Target, a TerB family tellurite resistance protein (possibly a single domain) from a Myxococcales bacterium: MTDATQSSGGLTPEVIDVFARGLYHLANVDGIDAREERLIQEFLEETGSDLTLEALKGSAFSPVEAAMVLETSHIRRVFVKAAVAMVRADGVYSDAERHAIGELADAFDMSNAEFGDIEQEAARVSLD

Starting nanobody (VHH), numbered sequentially along its chain: EVQLVESGGGLVQAGGSLRLSCVASGIDIRRAILAWYRQPPGNERDWVATILSPFTDYADSVKGRFTVSRDNAKNTLYLQMNSLEPEDTATYYCWDEYNDIWGQGTLVTVSS

Structure prediction before any mutation:
Amino acid sequence: MTDATQSSGGLTPEVIDVFARGLYHLANVDGIDAREERLIQEFLEETGSDLTLEALKGSAFSPVEAAMVLETSHIRRVFVKAAVAMVRADGVYSDAERHAIGELADAFDMSNAEFGDIEQEAARVSLD
Amino acid sequence: EVQLVESGGGLVQAGGSLRLSCVASGIDIRRAILAWYRQPPGNERDWVATILSPFTDYADSVKGRFTVSRDNAKNTLYLQMNSLEPEDTATYYCWDEYNDIWGQGTLVTVSS
């Protein structure tokens, strides 16, 4: 059972942690680049997280764990869209990256049609 | 303890714009998964947008017309609604997904 309540309010550490670990490991499928690192660092700073990129390098990531923590379809959609947009940032969206993100979409019970729609939307997103 | 209060609704003609506000207390919006929903008269609540900054997502029906933003100093989430159509008429709600807290809503009426 996830406990939604922290005393001063805000995202639980679990959600922030899953987002950061997921983005890092998906970006690192083909080797993470500086732009992807910068985006992940921005997320950590925006959420006030104490996590570092070094800690993320040593971490594991599981689509099943992500599905247990990110419980609604809308936040799951935000995550998949962010992941696709991030890995496309260097202008290359490899089959390996697409496959890895596709497995995440599957764990989220996302249809192939919805995943395809998100990919089209993410191609139009600027993350800067 | 957590409270969300929406404001900014009103009557506007088709093609017009409005900006809704959602003032939060008891949480820090920087670290929240926040959403806008709307409930058209006689219908169920529909998802409009979700933000986990800096990441956002929008319902197809509002993409390109609605924009979510925030003012961290005021702990306030905004929904900028442009090119409004009569089908945008609804009560708009701010929602903190993780705490399952809803605001009271603000009514937007778009006349033709």

The site was a largely helical surface of the target, with a hydrophobic patch (F19, L23, F43, I75, V78, A82) bordered by acidic E46 and basic R77 and K81. Binder CDR2 placed L52 and F55 on this patch, while binder D57 formed salt bridges with the two basic residues. CDR1 and CDR3 lay near the target's N-terminal loop.

All structures and outcomes were computed, with each predicted complex evaluated at its interface; nothing was measured. Each candidate was built on the incumbent, the best design so far, and its mutations were discarded unless it replaced that design.

## Candidate 1

T50V, L52F and D57E were predicted to be strongly deleterious. No reliable complex emerged. Binder T50 had rested on target V78, L52 on F19, F43 and I75, and D57 against R77 and K81. A bulkier ring or longer acid may have fitted poorly, but the mutations could not be separated.

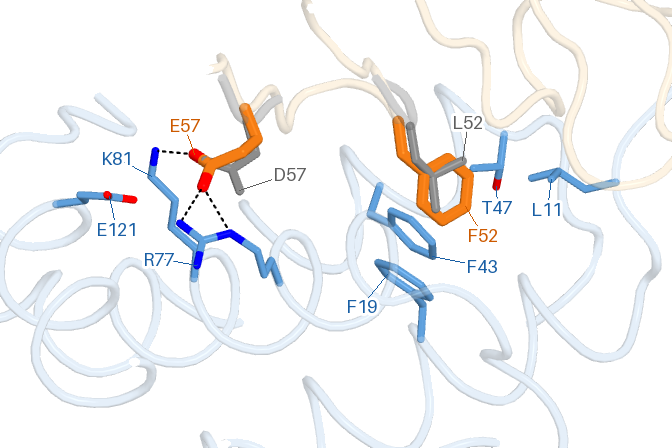
L52F and D57E near target F19, F43, R77 and K81, with old side chains gray, new ones orange and target residues blue. Only one of the repeated predictions is pictured each time, with dashes for its possible hydrogen bonds; some don't hold up in repeat predictions, and the text doesn't count them.

## Candidate 2

With G26K, L52H and S53R, the design underperformed badly in silico. Its placement became uncertain. Binder G26 and S53 had only grazed the target, whereas L52 occupied the hydrophobic patch, where a polar imidazole would plausibly be costly.

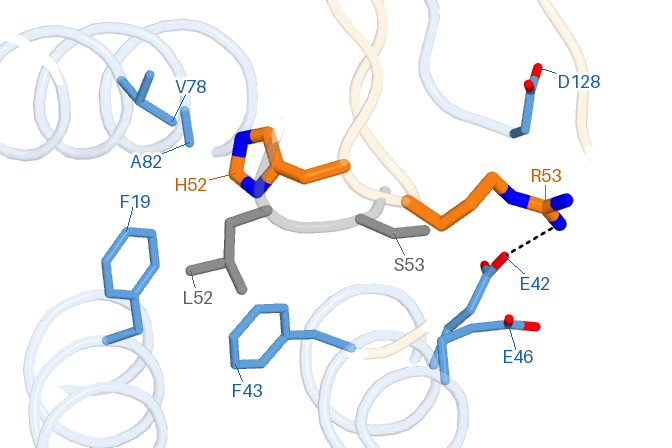
L52H and S53R with target F19, F43 and E46.

## Candidate 3

The calculation heavily disfavored R31K, L52Y and N99Y. It found no dependable binding mode. Binder R31 had contacted target L11 and hydrogen-bonded to the T47 backbone; N99 had no persistent partner. Lysine offers less hydrogen-bonding capacity than arginine, and tyrosine may have crowded the leucine's space.

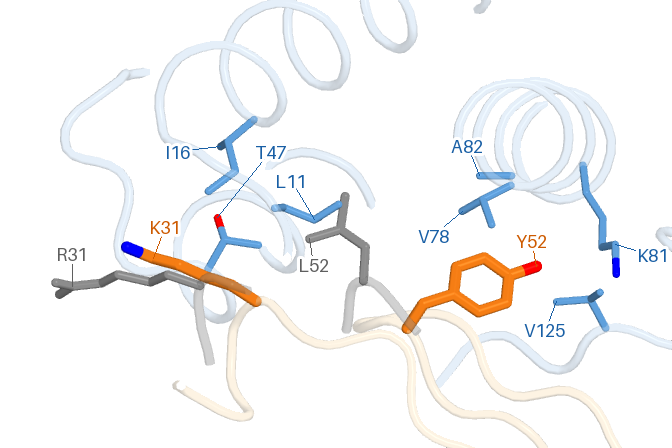
R31K and L52Y with target L11, I16, T47 and V78.

## Candidate 4

R31T, A32S and N99P were predicted to weaken binding. The binder shifted, and T31 formed backbone-to-backbone hydrogen bonds with target G9 and L11 in place of the arginine's contacts. S32 and P99 only brushed the N-terminal loop, and binder Y98 left target V15. New contacts with target V78 and E46 apparently did not compensate.

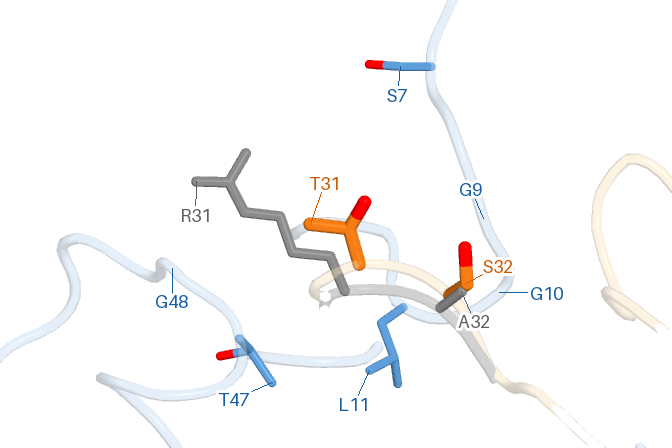
R31T and A32S with target G9, G10, L11 and T47.

## Candidate 5

P54I, D57F and Y58F were predicted to be roughly neutral, and the incumbent stayed. In a shifted pose, binder I54 added target L39 and E42 to the proline's F43 contact. F57 traded the salt bridges for packing against target K81, A122 and V125, while F58 remained peripheral. Binder W47, T50 and L52 each lost a contact, so gains and losses may have cancelled.

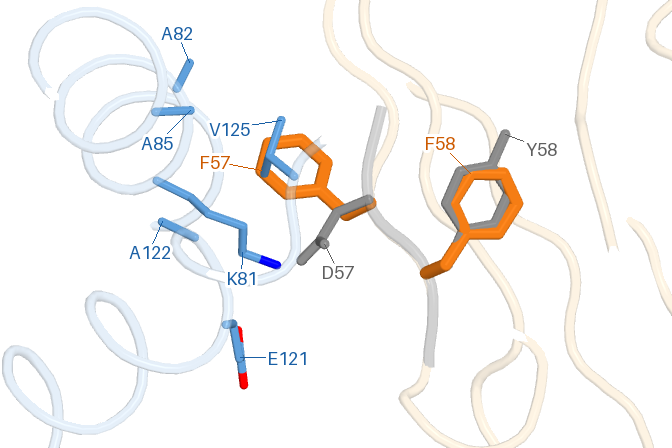
D57F and Y58F with target K81, A122 and V125, the old binder overlaid on the new pose.

## Candidate 6

A32H, I33T and N99M were expected to enhance affinity substantially, and this candidate became the incumbent. Binder T33 kept the isoleucine's contact with target I75 but not V15, which Y98 also left. Neither H32 nor M99 engaged the target steadily.

The gains appeared elsewhere: binder R31 hydrogen-bonded to the target L11 backbone and lay against P13, and the binder T56 backbone bonded to target K81. This suggested an indirect improvement in how the loops were seated, attributable to no single mutation.

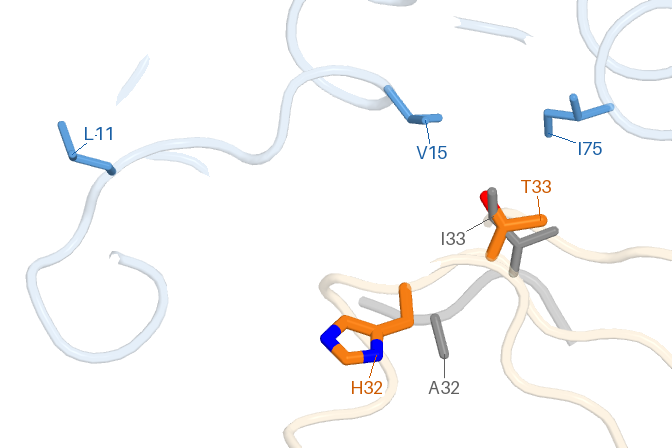
I33T and A32H with target L11, V15 and I75.

## Candidate 7

Adding R30M, S53G and P54H was predicted to be beneficial, and all three were carried into the new incumbent. Binder M30 lay against target T47 and G48, where the arginine had met E46 and T47. G53 gave up the serine's hydrogen bond to E46, but H54 bonded to that residue through both backbone and side chain, which proline cannot do.

Binder N72 also gained a bond to the target E46 backbone, although R70 lost its salt bridge to E46. The reorganized polar network may explain the net gain.

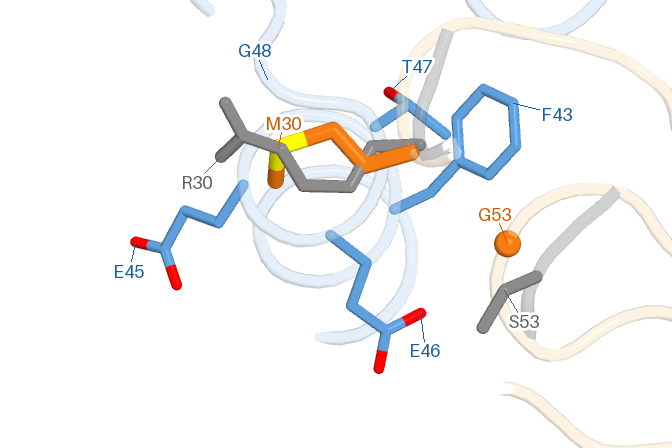
R30M and S53G with target F43, E46, T47 and G48.

## Candidate 8

M30R, D57N and E97N underperformed severely in silico. The binder could not be placed with confidence. Position 30 merely reverted, and binder E97 had been marginal, near target T72 and I75. Neutralizing D57 removed the charge paired with target R77 and K81 without supplying candidate 5's aromatic surface, a possible cause.

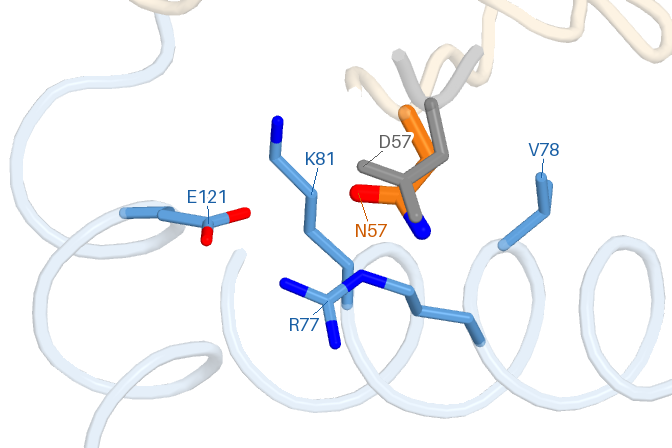
D57N with target R77, V78, K81 and E121.

## Candidate 9

A large loss of affinity was predicted for L52I, F55Y and E97D. Binder I52 exchanged target I16 for V78, Y55 kept the phenylalanine's partners and added target L127, and D97 stayed marginal. These contacts did not explain the drop, though a hydroxyl in the hydrophobic patch might have been unfavorable.

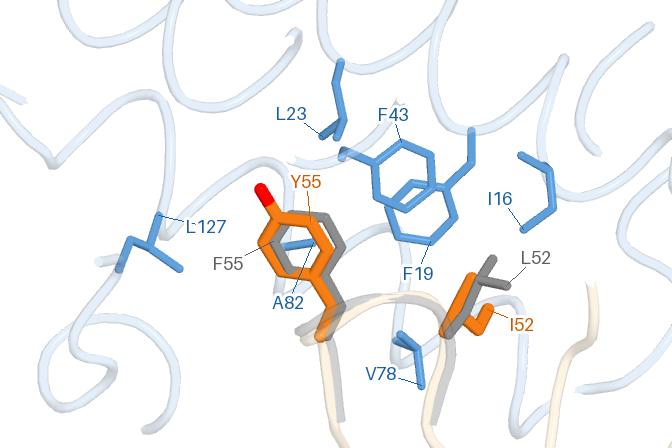
F55Y and L52I with target I16, F19, L23, F43 and L127.

## Candidate 10

G53A, H54P and Y98G were strongly disfavored by the calculation. Binder A53 gained packing on target F43, and R70 recovered its salt bridge, but P54 lacked the histidine's hydrogen bonds to target E46. G98 lost the tyrosine's contact with target P13, and binder M30 and R31 also shed contacts. Anchoring thus appeared poorer at both E46 and the N-terminal loop.

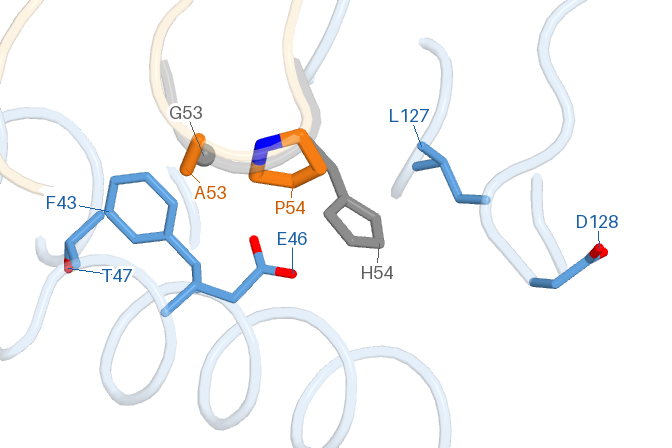
H54P and G53A with target F43, E46 and T47.

## Candidate 11

M30L, T50V and G53P were predicted to weaken binding greatly. No trustworthy pose resulted. Binder M30 had lain on target T47 and G48, and T50 on V78. Those replacements were modest, whereas proline at 53 may have distorted the loop between L52 and H54.

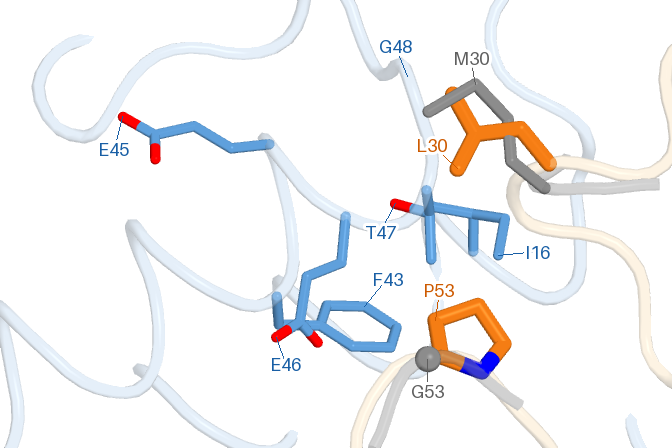
M30L and G53P with target F43, E46, T47 and G48, overlaid on the earlier design's pose.

## Candidate 12

The combination of H54E, F55M and E97Y was computed to be highly deleterious. The interface was left unresolved. Binder E54 would have put an acid beside target E46, and M55 removed the ring that had covered target F19, L23, F43 and A82. Either could have contributed, as could the change at peripheral position 97.

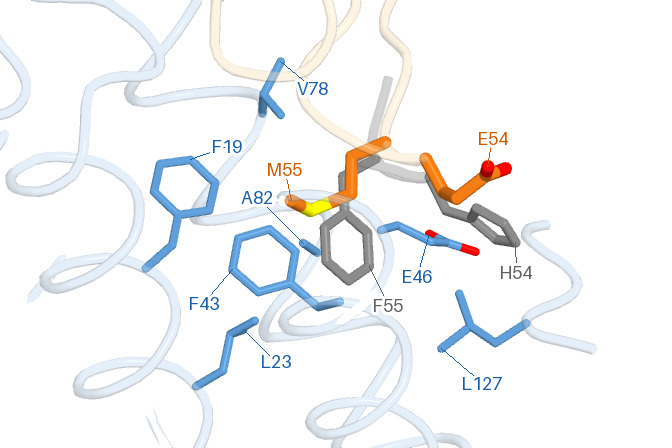
F55M and H54E with target F19, L23, F43 and E46.

## Candidate 13

L52M, T56Y and E97L were expected to reduce affinity sharply. The model settled on no convincing arrangement. Methionine may have matched target I16, F19, F43 and I75 less well than leucine. However, binder T56 had bonded to target K81 only through its backbone, and E97 contributed little, so the cause was unclear.

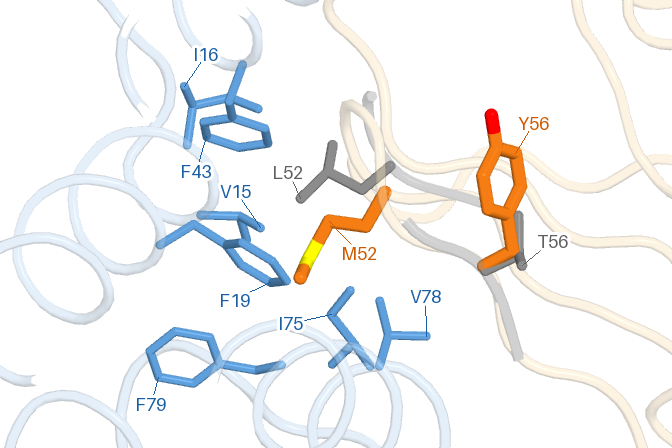
L52M and T56Y with target I16, F19, F43 and I75, overlaid on the earlier design's pose.

## Candidate 14

L52Y, T56G and E97D fell far short of the incumbent in silico. Docking was again unreliable, as with tyrosine at 52 in candidate 3. The ring may have been too large for the patch, and glycine could have loosened the binder backbone facing target K81.

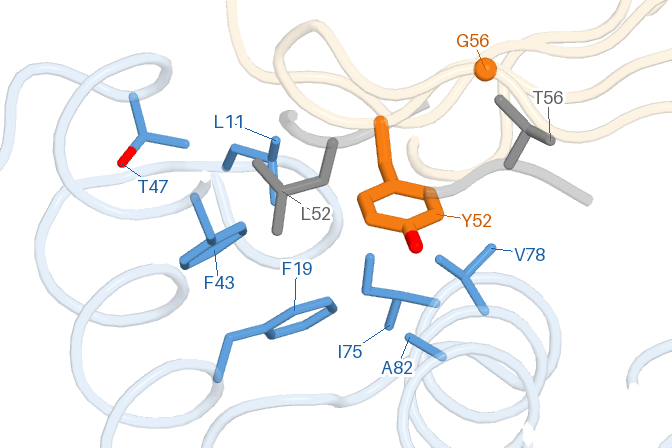
L52Y and T56G with target F19, F43, I75 and V78.

## Candidate 15

For R31K, G53L and H54F, binding was predicted to be much weaker. No well-defined complex formed. Binder R31 had bridged the target L11 and G48 backbones, which lysine might not manage. L53 added bulk near target F43, and F54 lacked a side-chain donor for target E46.

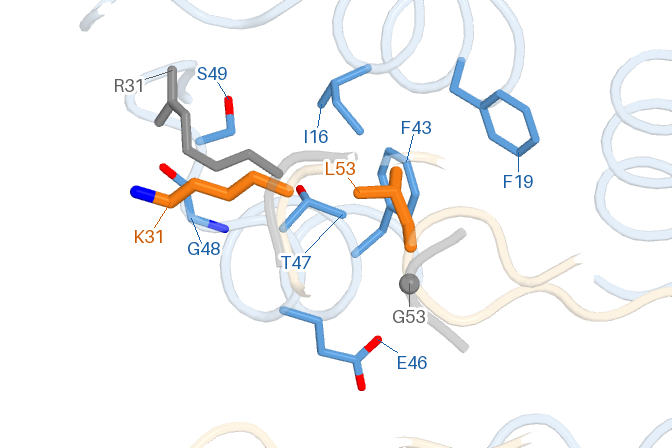
R31K and G53L with target F43, E46, T47 and G48, overlaid on the earlier design's pose.

## Candidate 16

M30Q, L52R and H54K were disfavored by a wide computed margin. The binder's orientation was undetermined. Binder K54 could in principle have paired with target E46, and Q30 resembled methionine in size, but R52 would have brought a charge into the hydrophobic patch, probably at considerable cost.

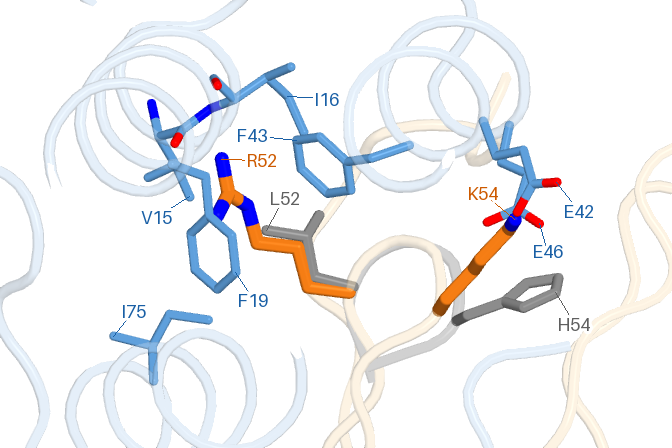
L52R and H54K with target I16, F19, F43 and E46, overlaid on the earlier design's pose.

## Final design and target preferences

Candidate 7 was best overall, carrying R30M, A32H, I33T, S53G, P54H and N99M. It far outperformed the start in silico, with a confidently predicted interface.

Final sequence: EVQLVESGGGLVQAGGSLRLSCVASGIDIMRHTLAWYRQPPGNERDWVATILGHFTDYADSVKGRFTVSRDNAKNTLYLQMNSLEPEDTATYYCWDEYMDIWGQGTLVTVSS

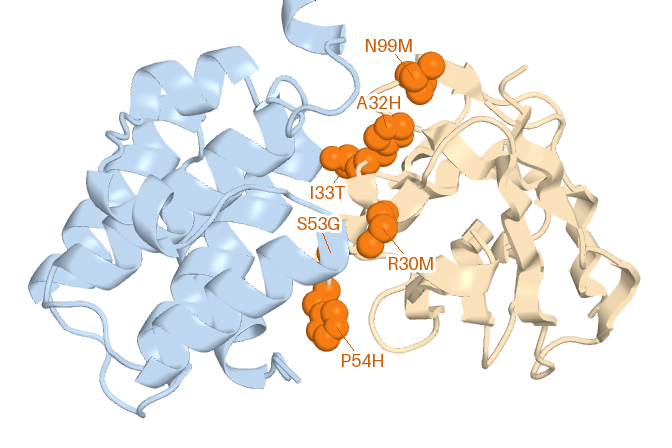
The final complex, with the target pale blue, the binder pale orange and side chains differing from the start as orange spheres.

Because mutations always came in groups, individual preferences remained inferences. The predictions favored a nonpolar CDR2 core: binder L52 against target I16, F19, F43 and I75, and F55 against target F19, L23, F43 and A82. Every candidate altering either residue fared far worse, even with conservative replacements.

Around this core, they favored hydrogen-bonding histidine at binder 54 for target E46, glycine at 53, and arginine at 31 for the target L11 and G48 backbones. Binder D57 suited target R77 and K81, although phenylalanine was tolerated in a shifted pose. Binder M30, T33, T50 and Y98 supplied supporting contacts.

The predictions argued against rings or charge at binder 52, bulk or proline at 53, and an acid facing target E46. Changes at binder 97 also appeared only in much poorer candidates, which its sparse contacts did not explain.